# Substitutions in a minibinder against a winged helix-turn-helix regulator

The starting design is a 92-residue minibinder that lies against its target mainly through helices 1 and 3. The target is a winged helix-turn-helix transcriptional regulator from Nakamurella, possibly just one domain of it. Every structure and outcome here is computed, and no binding has been measured.

Target sequence: MRGPMLAKIGRALTRDSGLSLPDYEVLVALSESDEGVVHVQDLLRSTDWEASRMSHHLSRMQTRGLVLRRPCPSDGRSSEVVLTRAGRTAIEQAAPRHVRAVRAEFIDLLSDEQLRVLGEIDQVIVEHLGDAAQLSGDCGTAEPGPDAR

Starting design: RRRIRILRRLPHPYRRYFILSYLIRRYARGEISFEELLREFLESRGSSISPRAAARFIEEFFRFYGIPPPVSPEELLERIERIERELEEEEQ

Binder helix 1 begins beside target Tyr24, Glu25 and Val28, sets Phe18 among hydrophobic side chains, and presents Arg25 and Arg29 to target Asp112. Helix 3 runs past target Pro96, Val99 and Arg103, and the loop before it meets target Glu32 and Asp34. Each design is compared with the baseline, the best design up to that point. All substitutions are in the binder.

## Design 1: p.Glu60Lys

Against the baseline, the p.Glu60Lys variant is predicted to bind far more weakly. Binder Glu60, in helix 3, only grazes target Ala95 and Pro96, yet with lysine the complex has no reliable placement. So light a contact does not explain this, though added positive charge may be unwelcome near the target helix bearing Arg100 and Arg103.

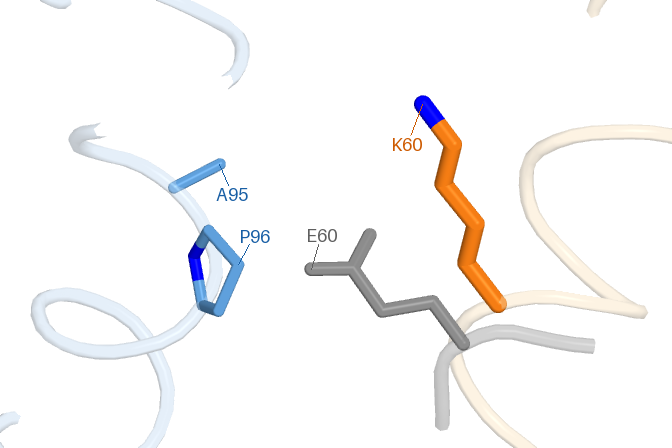
Close-up of p.Glu60Lys with target Ala95 and Pro96, showing the old side chain in gray, the new one in orange and target residues in blue. Only one of the repeated predictions is pictured each time, with dashes for its possible hydrogen bonds; the text counts only contacts that most of the models share.

## Design 2: p.Arg56Phe

On this prediction, p.Arg56Phe would make binding much weaker. Binder Arg56, in helix 3, has no consistent partner on the target, and the phenylalanine variant cannot be positioned with confidence. A flexible, charged side chain becomes a rigid, hydrophobic one, but the contacts offer no explanation.

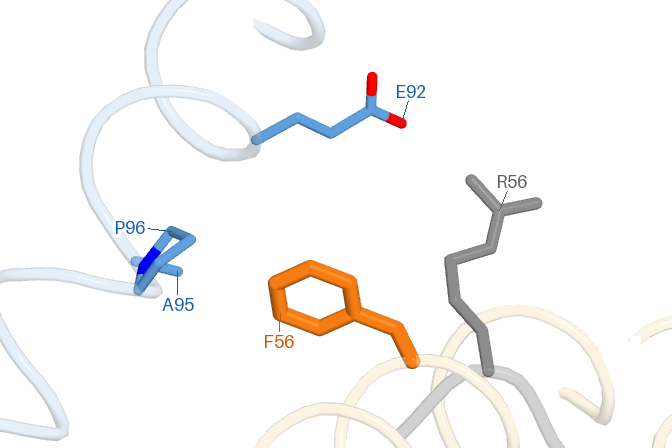
Close-up of p.Arg56Phe with target Glu92, Ala95 and Pro96.

## Design 3: p.Arg8Trp and p.Arg52Ile

Together, p.Arg8Trp and p.Arg52Ile weaken predicted binding. In the binder's opening loop, Arg8 skims target Asp48 and Leu129, whereas tryptophan rests on target Ile121. Isoleucine at 52, in helix 3, still touches target Asp34 but cannot keep arginine's salt bridge. Binder His12 also loses hydrogen bonds to target Glu25 and Ser46. The new hydrophobic contact apparently does not repay these polar losses.

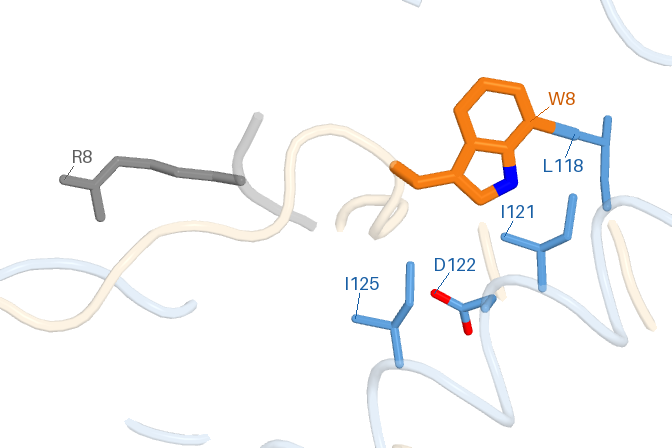
Close-up of p.Arg8Trp with target Leu118, Ile121, Asp122 and Ile125, with the old binder overlaid on the new pose.

## Design 4: p.Pro11Lys and p.Tyr22Ser

With p.Pro11Lys and p.Tyr22Ser, the binder is expected to be looser than the baseline. Binder Tyr22, in helix 1, covers target Asp112, Leu115 and Arg116, while the small serine reaches only Leu115. Loop position 11 trades a faint touch on target Glu25 for one on Gln134, and the binder shifts. Lost aromatic packing is a plausible cause, as is removing a rigid proline just before the helix.

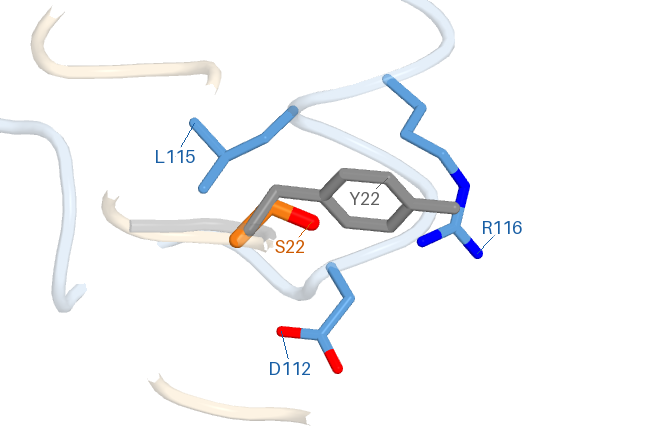
Close-up of p.Tyr22Ser with target Asp112, Leu115 and Arg116.

## Design 5: p.Ser21Thr, p.Arg29Gly and p.Arg45Ile

Compared with the baseline, the p.Ser21Thr, p.Arg29Gly and p.Arg45Ile variant binds more weakly in the prediction. In binder helix 1, threonine's extra methyl group turns a glancing contact with target Ile107 into packing, but glycine gives up the salt bridge to target Asp112. Loop position 45 has no lasting contact either way. The pose moves, and the missing bridge and glycine's poor helix propensity are possible causes.

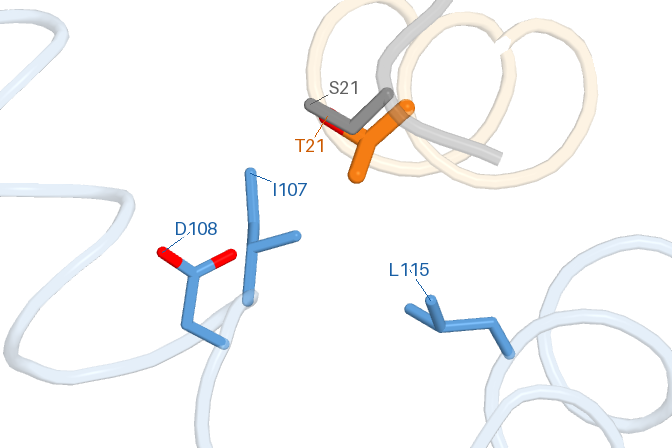
Close-up of p.Ser21Thr with target Ile107, Asp108 and Leu115.

## Design 6: p.Leu10Phe, p.Arg52Lys and p.Arg56Lys

On this prediction, p.Leu10Phe, p.Arg52Lys and p.Arg56Lys would make binding weaker. Binder loop position 10 goes from no regular contact to brushing target Leu129. Lys56 gains a salt bridge to target Glu92, but Lys52 loses the one to target Asp34. As the binder moves, its His12 drops hydrogen bonds to target Glu25 and Glu32. Keeping the charge at 52 thus does not guarantee its pairing.

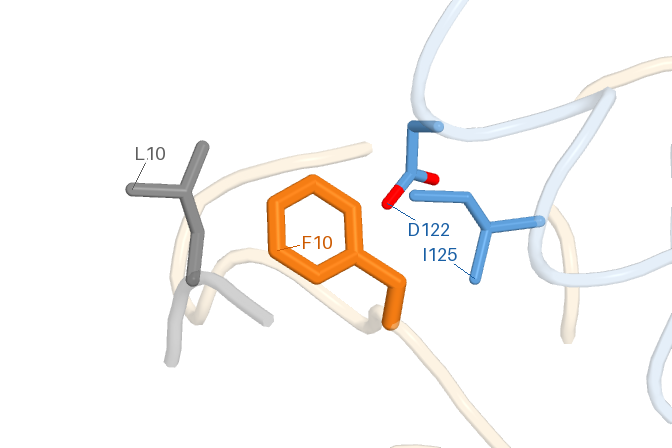
Close-up of p.Leu10Phe with target Asp122 and Ile125, with the old binder overlaid on the new pose.

## Design 7: p.Phe64Gln

The p.Phe64Gln substitution makes predicted binding stronger. Binder Phe64, in helix 3, packs against target Pro96 and Val99, and its backbone hydrogen-bonds to target Arg103. Glutamine keeps the Val99 contact and the backbone bond, while adding hydrogen bonds to the Pro96 backbone and to Arg103. An amide can both donate and accept, which probably suits this partly polar site better than a phenyl ring. The pose adjusts, and p.Phe64Gln enters the baseline.

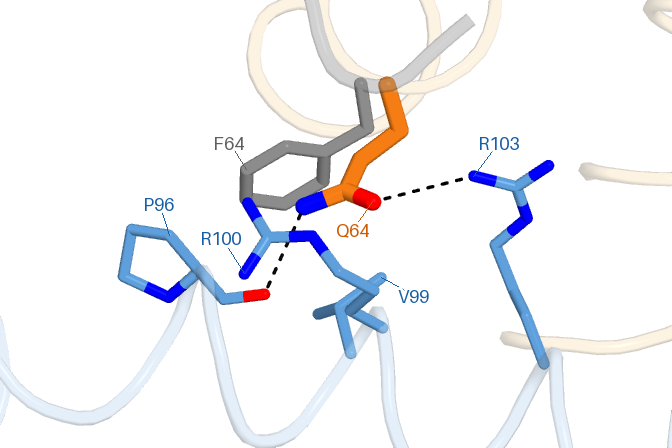
Close-up of p.Phe64Gln with target Pro96, Val99, Arg100 and Arg103.

## Design 8: p.Pro13Glu

With p.Pro13Glu, predicted binding is on par with the baseline. Binder Pro13, early in helix 1, has no steady contact in the current pose. Glutamate packs against target Tyr24 and Val28 but brings its negative charge near target Glu25. Packing and repulsion may cancel, and the substitution is not kept.

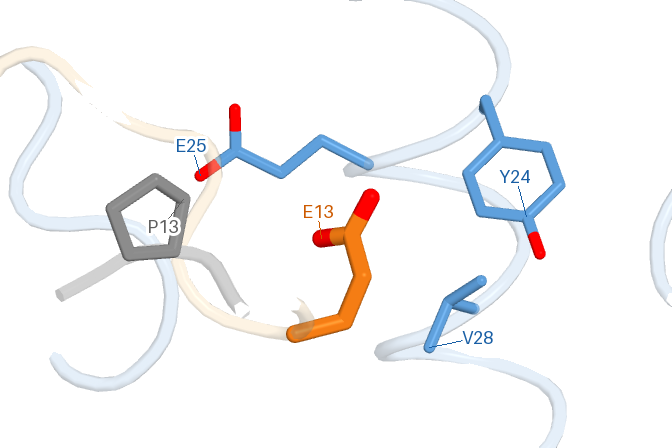
Close-up of p.Pro13Glu with target Tyr24, Glu25 and Val28, with the old binder overlaid on the new pose.

## Design 9: p.Arg63Trp and p.Tyr65Phe

Set beside the baseline, the p.Arg63Trp and p.Tyr65Phe variant is predicted to bind more weakly. In binder helix 3, tryptophan removes the like-charge approach of Arg63 to target Arg100 but finds no partner. Phe65 still leans on target Arg103, yet lacks the hydroxyl that bonded to target Asp108. That bond may matter, though the paired substitution and a shifted pose leave this open.

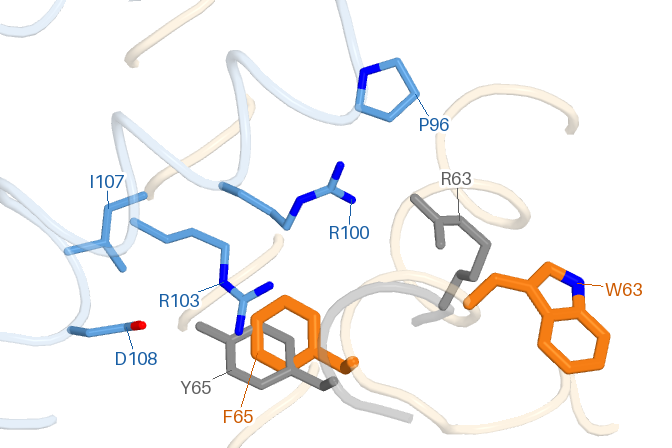
Close-up of p.Tyr65Phe and p.Arg63Trp with target Pro96, Arg100, Arg103, Ile107 and Asp108.

## Design 10: p.Pro13Glu and p.Arg25Tyr

On this prediction, p.Pro13Glu with p.Arg25Tyr would make binding far weaker, and no credible pose emerges. Since p.Pro13Glu alone is neutral on this baseline, the loss points to position 25. Binder Arg25 hydrogen-bonds to the backbones of target Ile107 and Leu110 and forms salt bridges with target Asp108 and Asp112. Tyrosine has neither the charge nor the multiple donors of a guanidinium group, so it probably cannot hold this network.

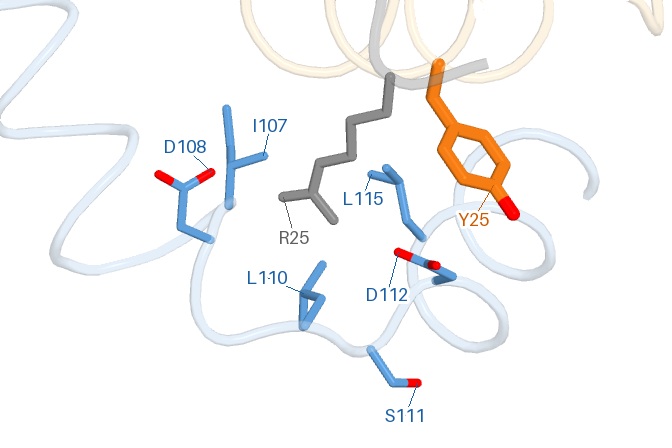
Close-up of p.Arg25Tyr with target Ile107, Asp108, Leu110, Ser111, Asp112 and Leu115.

## Design 11: p.Phe18Leu and p.Ile49Met

Together, p.Phe18Leu and p.Ile49Met strengthen predicted binding. Binder Phe18 sits against target Phe106, Ile107 and Leu118, whereas leucine settles on target Leu115 and Leu118. Loop residue Met49 rests on target Glu32, as isoleucine does. The binder repositions, bringing its Leu10 onto target Leu129 and its His12 to target Asp122, while its Arg15 loses the bridge to Asp122. The smaller leucine may seat helix 1 better, but neither change is tested alone. Both join the baseline.

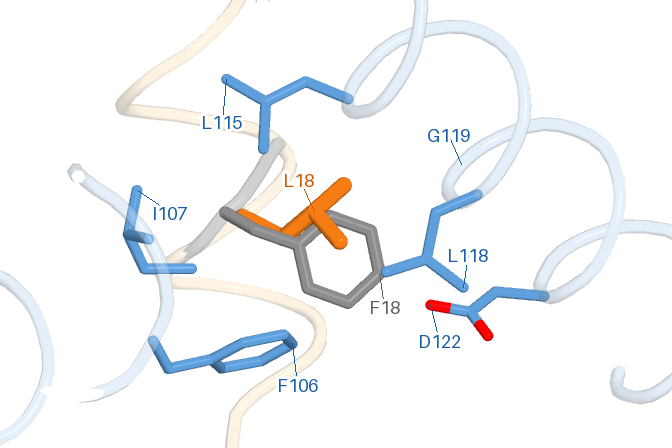
Close-up of p.Phe18Leu with target Phe106, Ile107, Leu115, Leu118, Gly119 and Asp122.

## Design 12: p.Arg8Met, p.Arg52Ile and p.Ala53Met

With p.Arg8Met, p.Arg52Ile and p.Ala53Met, the binder is expected to hold more loosely than the baseline. Binder Arg8 now has a salt bridge to target Asp48, which methionine trades for packing on target Ile125. Ile52 loses target Asp34 altogether, and the bulkier Met53 leaves target Glu32 and only grazes Ser31. Hydrophobic side chains seem poorly matched to these acidic partners.

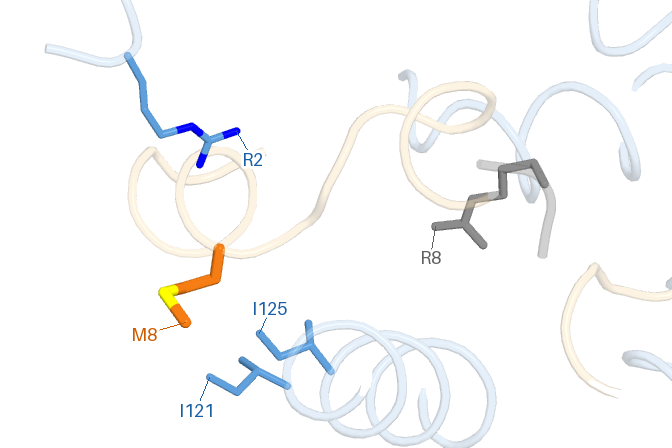
Close-up of p.Arg8Met with target Arg2, Ile121 and Ile125, with the old binder overlaid on the new pose.

## Design 13: p.Arg3Ser and p.Tyr65Lys

Relative to the baseline, the p.Arg3Ser and p.Tyr65Lys variant is predicted to bind much more weakly, with no dependable pose. Binder Arg3, in the opening loop, has no stable contact, whereas Tyr65 lies against target Arg103 and hydrogen-bonds to target Asp108. Lysine removes the ring and would put a positive charge near Arg103, making it the likelier cause, though it is not isolated.

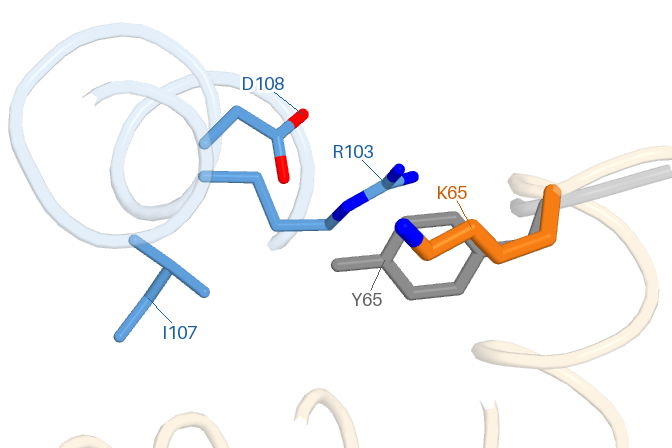
Close-up of p.Tyr65Lys with target Arg103, Ile107 and Asp108.

## Design 14: p.Arg1Met and p.Ser47Arg

On this prediction, p.Arg1Met and p.Ser47Arg would leave binding about the same. Both positions lie in binder loops and have no persistent target contact before or after, which fits the outcome. Neither substitution is carried forward.

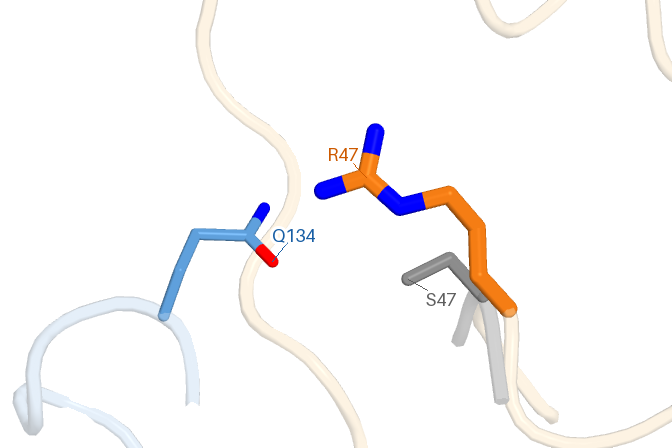
Close-up of p.Ser47Arg with target Gln134.

## Design 15: p.Glu60Met

The p.Glu60Met substitution makes little difference to predicted binding. Binder Glu60 now packs against target Pro96, and methionine extends the contact to target Ala95 and Val99. Meanwhile binder Gln64 loses a hydrogen bond to target Arg103, perhaps offsetting the gain. The acid appears dispensable, suggesting that the earlier lysine result reflects its positive charge. Glu60 stays.

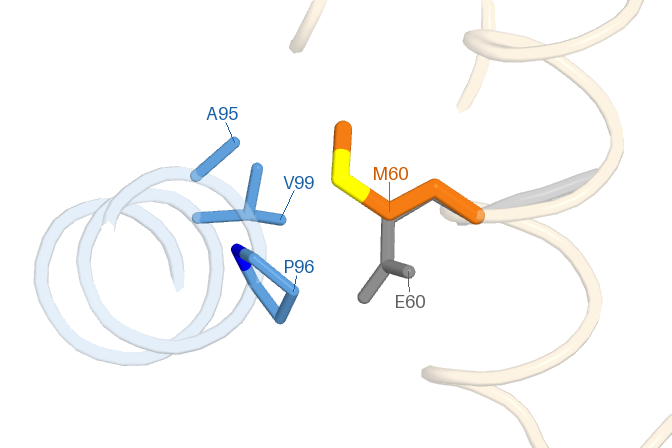
Close-up of p.Glu60Met with target Ala95, Pro96 and Val99.

## Design 16: p.Arg16Lys, p.Ile19Arg and p.Arg29Lys

With p.Arg16Lys, p.Ile19Arg and p.Arg29Lys, the binder is expected to be tighter than the baseline. In helix 1, Lys16 and Lys29 preserve the salt bridges to target Glu32 and Asp112, and position 19 makes no steady contact in either form. The pose shifts, so that binder Leu10 meets target Phe106 and binder His12 regains its bond to the target Glu25 backbone. The substituted residues' own contacts do not explain the gain. All three are carried forward.

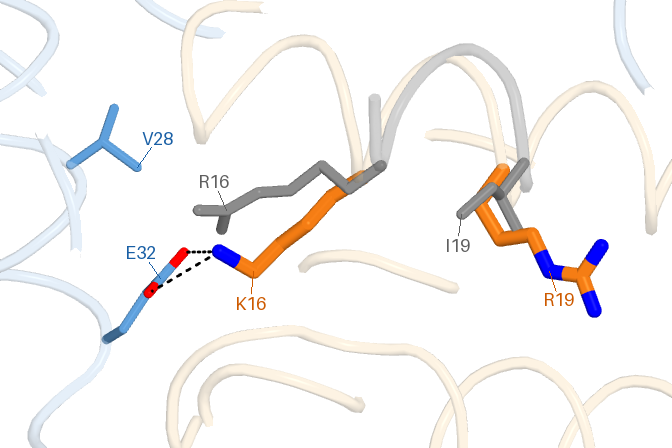
Close-up of p.Arg16Lys and p.Ile19Arg with target Val28 and Glu32.

## Design 17: p.His12Leu and p.Tyr14His

Against the baseline, the p.His12Leu and p.Tyr14His variant is predicted to bind far more weakly. Binder His12 bonds to the target Glu25 backbone and nestles against target Val28, Ala29 and Ser46. Leucine leaves this site for target Leu118 as the pose changes. Binder His14 keeps tyrosine's hydrogen bond to target His98 and its contact with Val102, but no longer packs on His98. The larger disruption is at 12, although the two effects cannot be separated.

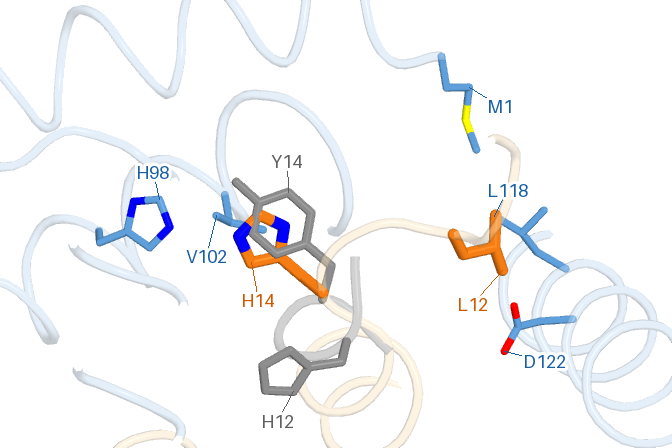
Close-up of p.His12Leu and p.Tyr14His with target Met1, His98, Val102, Leu118 and Asp122, with the old binder overlaid on the new pose.

## The final design

Design 16 is the best overall, carrying p.Arg16Lys, p.Phe18Leu, p.Ile19Arg, p.Arg29Lys, p.Ile49Met and p.Phe64Gln. It is predicted to bind far more strongly than the starting design, through a confidently modelled interface.

Final sequence: RRRIRILRRLPHPYRKYLRLSYLIRRYAKGEISFEELLREFLESRGSSMSPRAAARFIEEFFRQYGIPPPVSPEELLERIERIERELEEEEQ

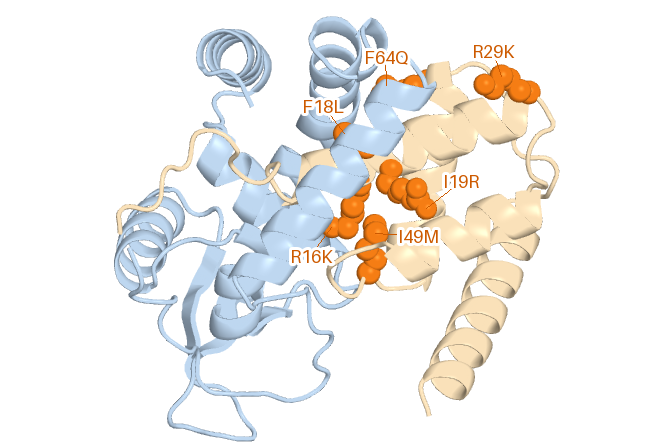
The whole final complex, with the target in pale blue, the binder in pale orange and side chains that differ from the start as orange spheres.

## What this target wants from a binder

Along binder helix 1, the predictions favor positive side chains facing target acids: Arg25 above all, gripping Asp112 and the nearby backbone, with lysines at 16 and 29 paired to Glu32 and Asp112. They also favor leucine at 18 and tyrosine at 22 over target Leu115, and keeping binder His12 and Tyr14 beside target Glu25 and His98.

In helix 3, they favor arginine at 52 for target Asp34, a small residue at 53, and hydrogen-bonding Gln64 and Tyr65 around target Arg103. Apart from Gln64 and Arg25, these preferences rest on combined substitutions and are less certain.

The predictions disfavor lysine at binder position 60 and probably 65, aromatic rings at 25 and 56, and trading salt bridges for hydrophobic contacts. Extra packing alone, as at 13 and 60, brings no predicted gain.